The target is [ribosomal protein bS18]-alanine N-acetyltransferase from Gammaproteobacteria, an enzyme that acetylates the N-terminus of a ribosomal protein. Its site spans a helix, neighbouring strands and nearby loops, and the binder is a 68-residue minibinder. All structures and binding outcomes here come from computation, and none has been measured.

Target sequence: MSAVLQLSEFAIRPMQQIDITNIMLIETVAYTHPWTEGIFRDCLRVGYPAWVLEQNGILLGYALLSIVLDEAHILNLCIHPDYQRCGHGQRLLSHLFEIACQQHLKTMLLEVRASNTAAYRLYTMMGFIEVGIRKHYYPTDNIHIREHALILTKIL

Starting binder sequence: DKIDKIKRRALEKILEKFVKDKSLREQVLEMYDKGKGSAKEIVDFVISKDPSVPEKLFTIDLELLLKP

Predicted starting complex, target first:
């Protein structure tokens, strides 16, 4: 059997409850303080817009939004660590821009750890600007120390 | 005023997402109309009546709506 030439097939599709087990495998290796499985299931149940990124049927990443008034809040955007720095974060984020623009939203916002320089660079490259901080927002490995969140926004 | 009406309608939409009991949703809107409704106060009230509401997500939406 000869090897089949593979065209990379990327798909972004709505997240489903069946995806959550595989999402948790990514979430737990990507973050030291991951969301729980219950949080993901609640997001779907209450109807937050959520998507997964697949390549050849393999889940590589996911993103979730909340939309309130004319703003979209990126609640989570994650790419499996082994597939980062390949443009997948930009691919997912561009999809979220498209969704927000289709709904005529005016801004997107998110929080990011001050120490997460890779994500910060992605967001600023994609047109987000820093507009504030939430002091002592994120947990750290030291239970007595919490890390600041940077608040980033993009005008659509 | 017009800004208050827009926020009130957004609050209605958030409540429909999280709270199935119409009577409870109306009680929250009444709290809001009376000027009694920080995000925390609304969350605490709703959770006291319906503990199945996912508190963290509800808080996120309300804080987006009711930020100063």
């Amino acid at each position: 059997m000869s090897a089949v030439l593979q065209l990379s097939e990327f798909a972004i599709r709505p997240m489903q409850q069946i995806d959550i087990t595989n999402i948790m495998l990514i979430e737990t290796v990507a973050y030291t303080h991951p969301w729980t499985e219950g949080i993901f299931r609640d997001c779907l149940r209450v109807g937050y817009p959520a998507w997964v990124l697949e390549q050849n049927g393999i889940l590589l990443g996911y993103a979730l939004l909340s939309i309130v008034l004319d703003e979209a809040h990126i609640l989570n955007l994650c790419i499996h660590p082994d597939y980062q720095r390949c443009g997948h974060g930009q691919r997912l984020l561009s999809h979220l821009f498209e969704i927000a623009c289709q709904q005529h939203l005016k801004t997107m916002l998110l929080e990011v750890r001050a120490s997460n320089t890779a994500a910060y660079r992605l967001y600023t490259m994609m047109g987000f600007i820093e507009v504030g901080i939430r002091k002592h927002y994120y947990p750290t490995d030291n239970i007595h120390i919490r890390e600041h969140a940077l608040i980033l926004t993009k005008i659509l | 005023d017009k800004i208050d009406k827009i926020k009130r309608r957004a609050l209605e939409k958030i409540l429909e997402k999280f709270v199935k009991d119409k009577s409870l949703r109306e009680q929250v809107l009444e709290m809001y109309d009376k000027g009694k409704g920080s995000a925390k106060e609304i969350v605490d009230f709703v959770i006291s009546k319906d503990p199945s509401v996912p508190e963290k997500l509800f808080t996120i939406d309300l804080e987006l709506l009711l930020k100063p």

The starting binder meets the site mainly through its helices 1 and 4. Binder L57 lies against target D42, C43 and Y48, binder D61 hydrogen-bonds to target Y48 and S66, and binder K67 forms a salt bridge with target E71. Every mutation is in the binder, and each design is built on and compared with the current lead, initially the starting sequence.

## Design 1: I6->K

I6, in helix 1, only grazes target L69. With lysine there, the modelled interaction gets stronger, and this design becomes the current lead. K6 also just brushes L69, while binder L64 shifts its contact from target H73 to E71. These contacts do not explain the gain, although a positive charge may suit a loop that carries the acidic target D70.

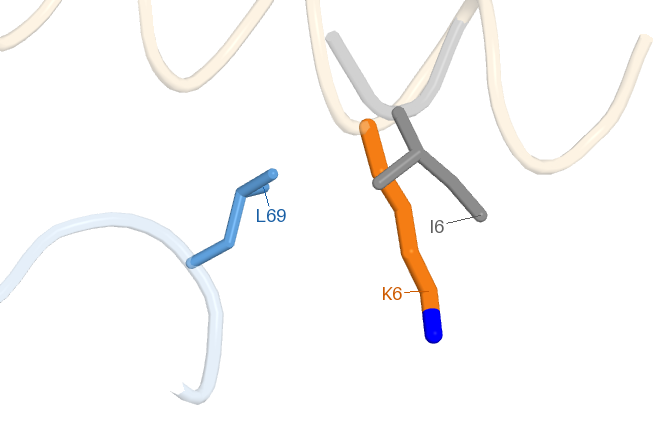
Close-up of I6->K beside target L69, with the old side chain in gray, the new one in orange and target residues in blue. In every panel, a dashed line is a polar contact in that particular model; the text counts only contacts that most of the models share.

## Design 2: K17->Y

K17, further along helix 1, rests against target V46. Tyrosine makes the modelled interaction much weaker. Y17 still touches V46, but binder A10 loses target L69 and binder I14 loses target V68. The rigid ring may displace helix 1 where a flexible chain can adapt.

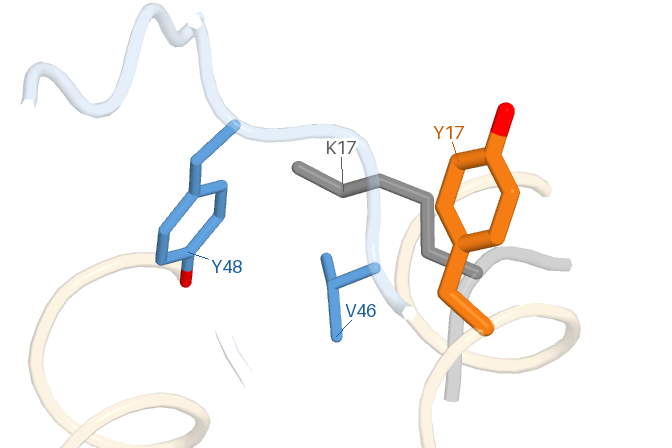
Close-up of K17->Y with target V46 and Y48.

## Design 3: F18->L

F18 in helix 1 also contacts target V46. The modelled interaction gets weaker when leucine replaces it. L18 keeps that contact, and binder K17, K56 and I60 pick up target Y48, W35 and H73, respectively. However, binder L57 loses its backbone hydrogen bond to target Y48, suggesting that the smaller side chain lets the interface settle less favorably.

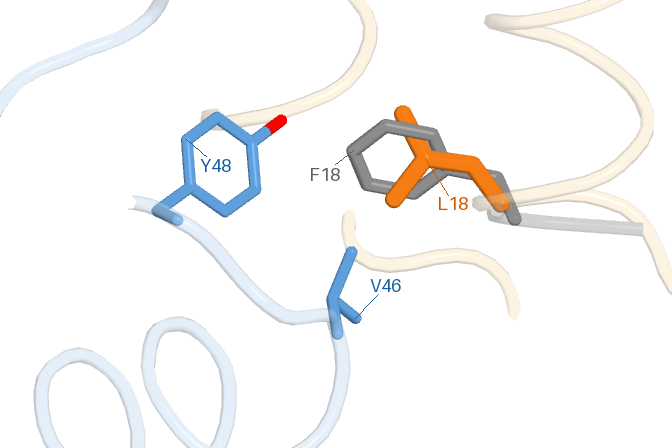
Close-up of F18->L with target V46 and Y48.

## Design 4: L64->N

L64, in helix 4, sits against target V68 and E71. Asparagine strengthens the modelled interaction, and the current lead now carries K6 and N64. N64 keeps the V68 contact and adds a hydrogen bond to target H73. A compact amide probably suits this partly polar strand surface because it can touch the valine while pairing with the histidine.

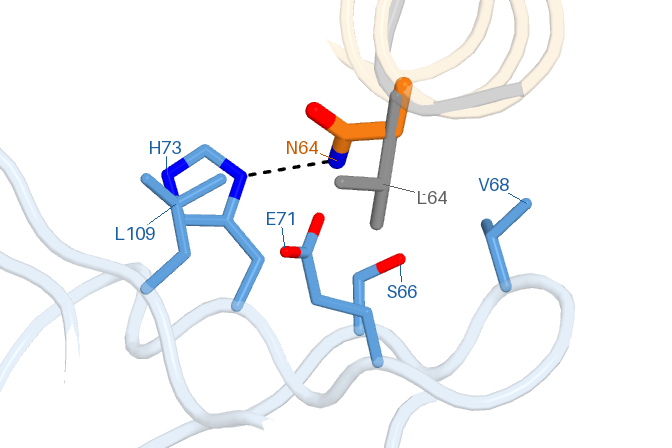
Close-up of L64->N with target S66, V68, E71, H73 and L109.

## Design 5: F18->A

In the current lead, F18 touches both target V46 and Y48. Cutting it back to alanine leaves the modelled interaction much weaker. A18 makes no lasting contact, binder D61 and N64 both lose target V68, and the hydrogen bond from N64 to target H73 disappears. New contacts from binder K56 to target W35 and I39 do not compensate. The ring appears both to cover a hydrophobic patch and to help position helix 4.

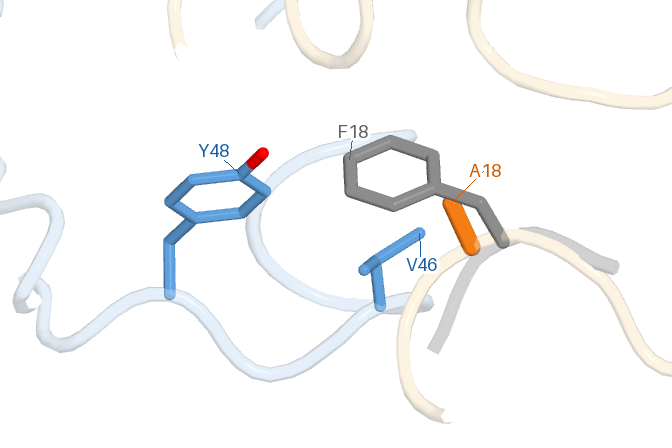
Close-up of F18->A with target V46 and Y48.

## Design 6: K7->W, A10->V, L57->F, N64->Y

K7 skims target L69, and A10 sits against it. L57 contacts target D42, C43 and Y48, with a backbone hydrogen bond to the last, while N64 engages target V68 and H73. Together, the four mutations greatly weaken the modelled interaction, and the binder cannot be placed reliably. Every replacement adds bulk, so crowding is plausible, but no single mutation can be blamed.

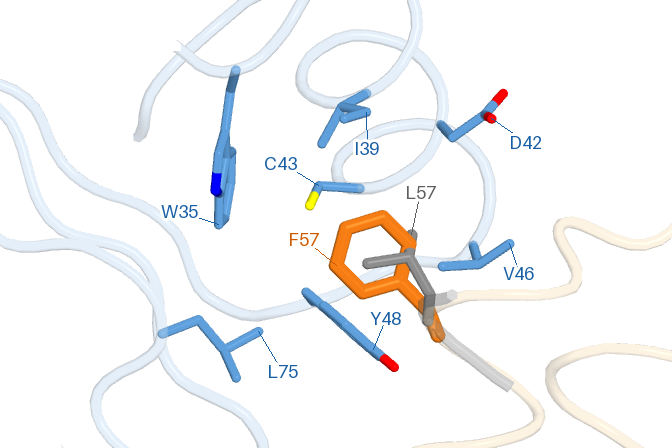
Close-up of L57->F with target W35, I39, D42, C43, V46, Y48 and L75.

## Design 7: I14->F, K17->L, L57->N, N64->V

I14 and N64 contact target V68, with N64 also bonding to target H73. K17 touches target V46, and L57 lies among target D42, C43 and Y48. The modelled interaction becomes much weaker, with no dependable binding arrangement. Making position 57 polar and position 64 nonpolar may mismatch both surfaces, though the helix 1 mutations could matter as much.

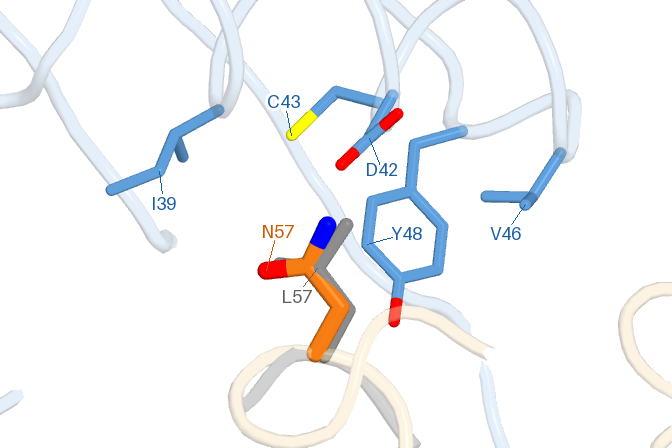
Close-up of L57->N, with the variant laid onto the earlier design's pose, showing target I39, D42, C43, V46 and Y48.

## Design 8: F18->Y, P54->N, D61->A, N64->K

F18 covers target V46 and Y48, and the loop residue P54 touches target D42. D61 hydrogen-bonds to target Y48 and S66 and contacts V68, while N64 meets target V68 and H73. This combination gives a much weaker modelled interaction and an uncertain placement. Alanine cannot make the side-chain hydrogen bonds of aspartate, which is a possible cause that this design does not isolate.

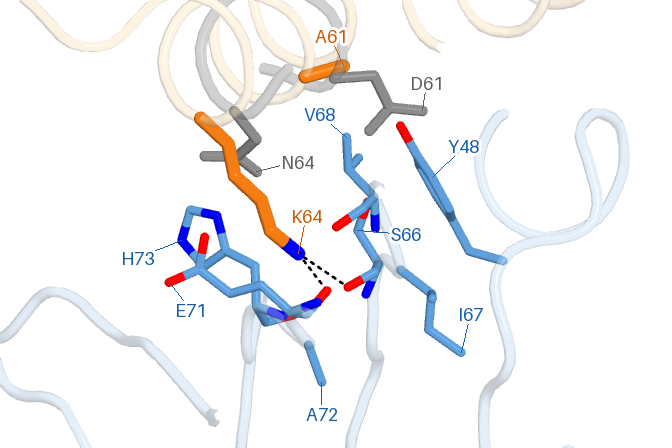
Close-up of N64->K and D61->A with target Y48, S66, I67, V68, E71, A72 and H73.

## Design 9: L65->I

L65, in helix 4, nestles against target V68 and L69. On changing it to its isomer, the modelled interaction weakens sharply. I65 has no stable target contact, binder L57 loses its backbone hydrogen bond, and binder D61 no longer lies closely against target Y48 and V68. Binder R9 and K17 gain target L69 and Y48, respectively, without offsetting this. Isoleucine branches nearer the backbone and probably cannot fill the same space, so shape seems to matter beyond hydrophobicity.

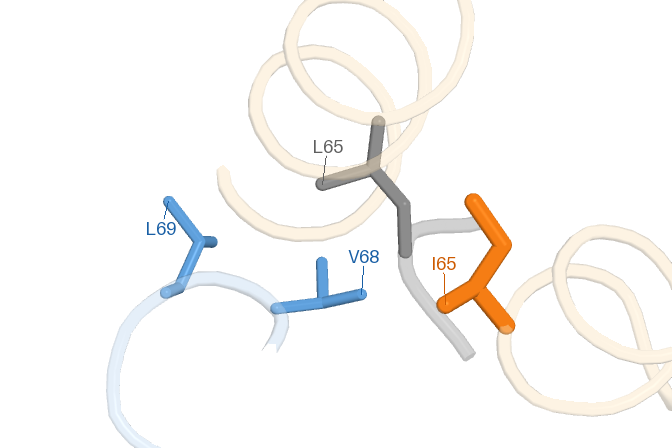
Close-up of L65->I with target V68 and L69.

## Design 10: K7->Y, K17->I, P54->H, L65->F

K7 lightly touches target L69, K17 meets target V46, P54 meets target D42, and L65 contacts target V68 and L69. The result is a far weaker modelled interaction, without a trustworthy pose. Losing leucine at position 65 may contribute, given its sensitivity in design 9, but the four effects cannot be separated.

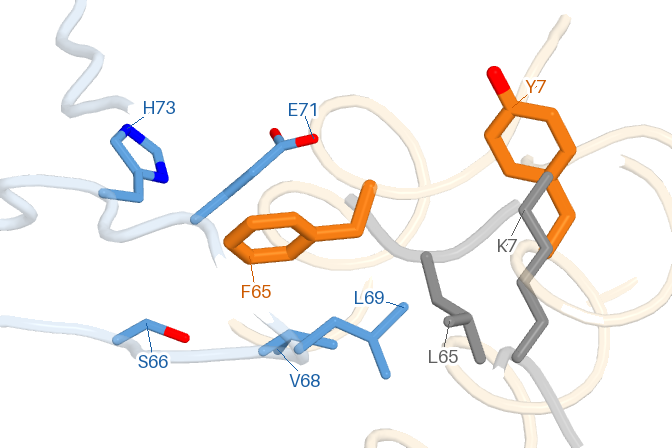
Close-up of L65->F and K7->Y with target S66, V68, L69, E71 and H73.

## Design 11: F18->Y, G35->N, K56->I, N64->K

F18 contacts target V46 and Y48, and N64 contacts target V68 and H73. Binder G35, in a loop, and K56, in helix 4, have no persistent partners. The modelled interaction gets much weaker, and the binder's position is unresolved. This design shares F18->Y and N64->K with design 8, which casts suspicion on that pair without establishing a cause.

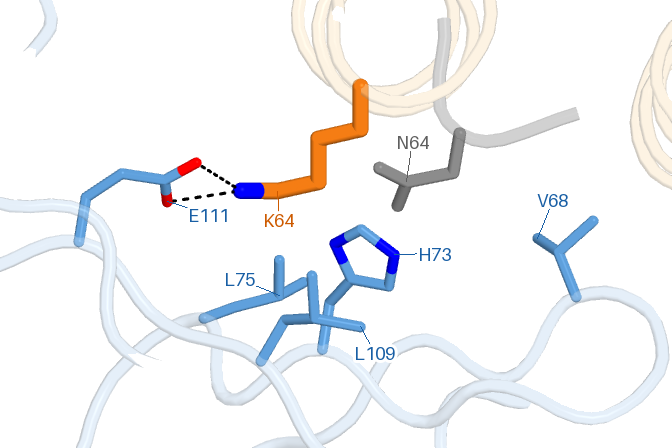
Close-up of N64->K with target V68, H73, L75, L109 and E111.

## Design 12: K6->R, P54->K, I60->L, N64->S

In the current lead, K6 contacts target L69 and forms a salt bridge with target D70. P54 touches target D42, I60 in helix 4 touches target L75, and N64 engages target V68 and H73. These mutations weaken the modelled interaction.

R6 keeps the salt bridge but loses L69, L60 still meets L75, and S64 retains V68 without the H73 hydrogen bond. K54 gains a salt bridge with D42 but comes close to the like-charged target R45. Repulsion and lost contacts may together outweigh the new ion pair.

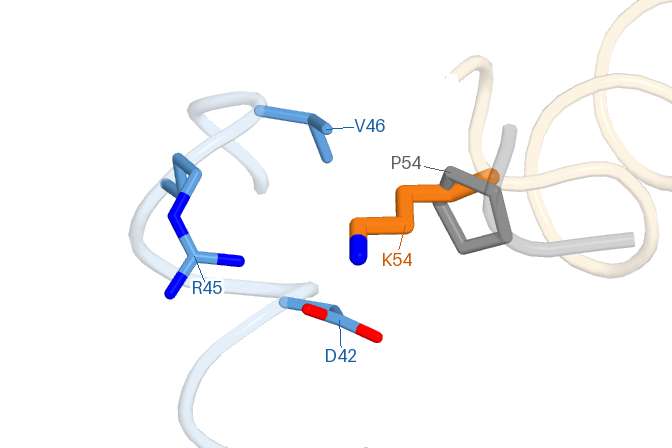
Close-up of P54->K with target D42, R45 and V46.

## Design 13: D4->R, K17->Q, S38->T, K56->W

Of these four residues, only K17 has a consistent partner, target V46. D4 in helix 1, S38 in a loop and K56 in helix 4 have none. The modelled interaction gets stronger, and all four mutations join K6 and N64 in the current lead.

Q17 hydrogen-bonds to the backbone of V46, and W56 lies against target W35 and I39, while R4 and T38 make no lasting contact. The added hydrogen bond and the hydrophobic surface covered by the indole are the likeliest contributors, although neither is tested alone.

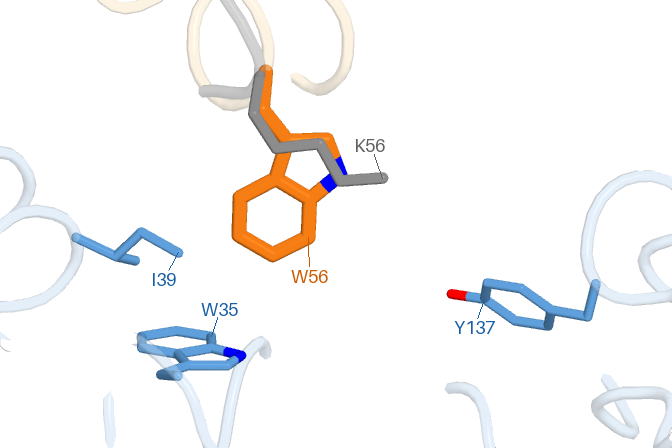
Close-up of K56->W with target W35, I39 and Y137.

## Design 14: F18->I

F18 still lies against target V46 and Y48. With isoleucine, the modelled interaction is much weaker. I18 only grazes both residues, binder K6 loses target L69, and binder D61 loses its close fit against Y48, although binder Q17 gains side-chain contact with V46. As with leucine and alanine, a smaller aliphatic group seems unable to replace the ring.

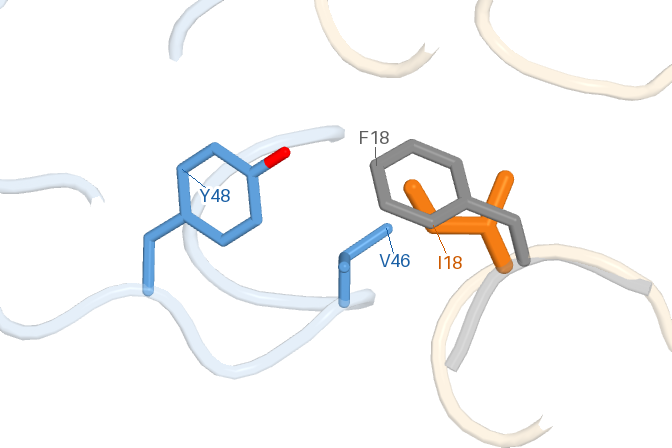
Close-up of F18->I with target V46 and Y48.

## Design 15: N64->K

N64 touches target V68 and hydrogen-bonds to target H73. Lysine, introduced here on its own, weakens the modelled interaction. K64 keeps both contacts and also lies along H73, and binder P54 gains target V46, but the salt bridge from binder K67 to target E71 is lost. A long, positive side chain may disturb that neighbouring pair, so a hydrogen bond to H73 is apparently not enough.

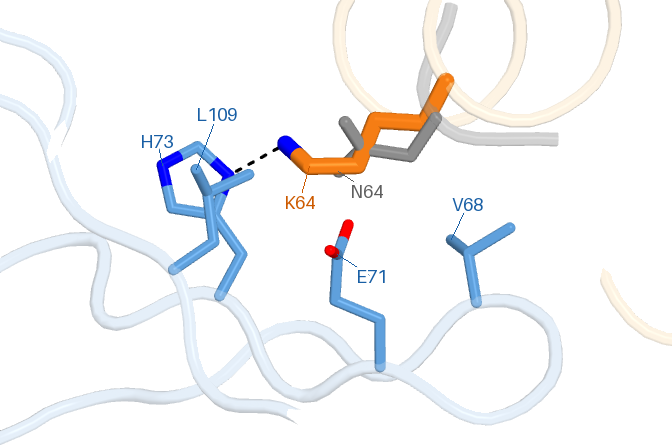
Close-up of N64->K with target V68, E71, H73 and L109.

## Design 16: I60->L

I60 rests on target L75. The modelled interaction gets weaker with leucine in its place. L60 keeps L75 and additionally reaches target H73, so the contacts do not account for the decline. The shape of isoleucine may simply fit better.

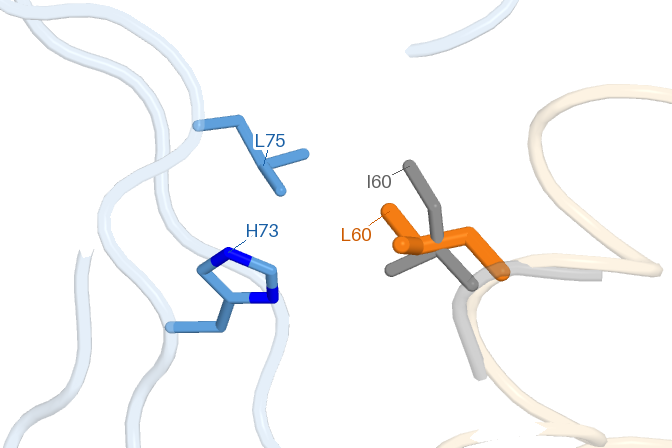
Close-up of I60->L with target H73 and L75.

## Final design and target preferences

Design 13 is the best overall, carrying D4->R, I6->K, K17->Q, S38->T, K56->W and L64->N. Its modelled interaction is much stronger than that of the starting binder, and its interface is predicted with confidence.

Final binder sequence: DKIRKKKRRALEKILEQFVKDKSLREQVLEMYDKGKGTAKEIVDFVISKDPSVPEWLFTIDLENLLKP

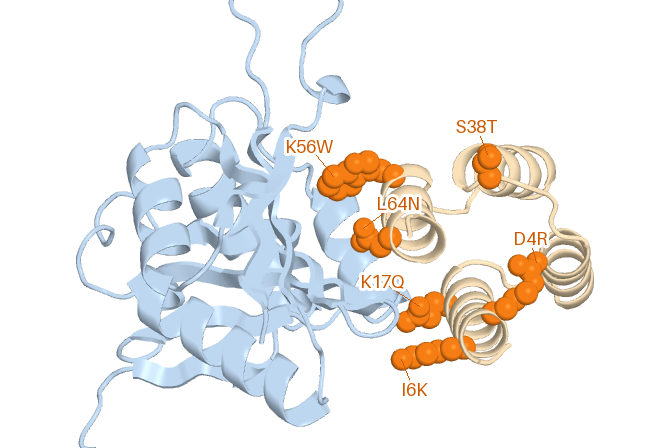
The whole final complex, with the target in pale blue, the binder in pale orange and side chains that differ from the start as orange spheres.

The predictions favor precisely shaped hydrophobic side chains: binder phenylalanine 18 over target V46 and Y48, leucine 65 against target V68 and L69, and isoleucine 60 on target L75. Binder A10, I14, L57 and D61 also carry the interface, with D61 hydrogen-bonding to target Y48 and S66, but they are mutated only in combinations, so their individual needs are less certain.

Around these contacts, the predictions favor a compact amide at binder position 64 for target H73, and lysine at position 6 near target D70, with binder K67 still paired to target E71. Tryptophan 56 against target W35 and I39 and glutamine 17 at the target V46 backbone are supported only as part of a group.

The predictions argue against smaller aliphatic residues at binder position 18, tyrosine at 17, lysine at 64, and swaps between leucine and isoleucine at 60 or 65. More tentatively, they disfavor a positive charge near target R45 and replacing several established contact residues at once.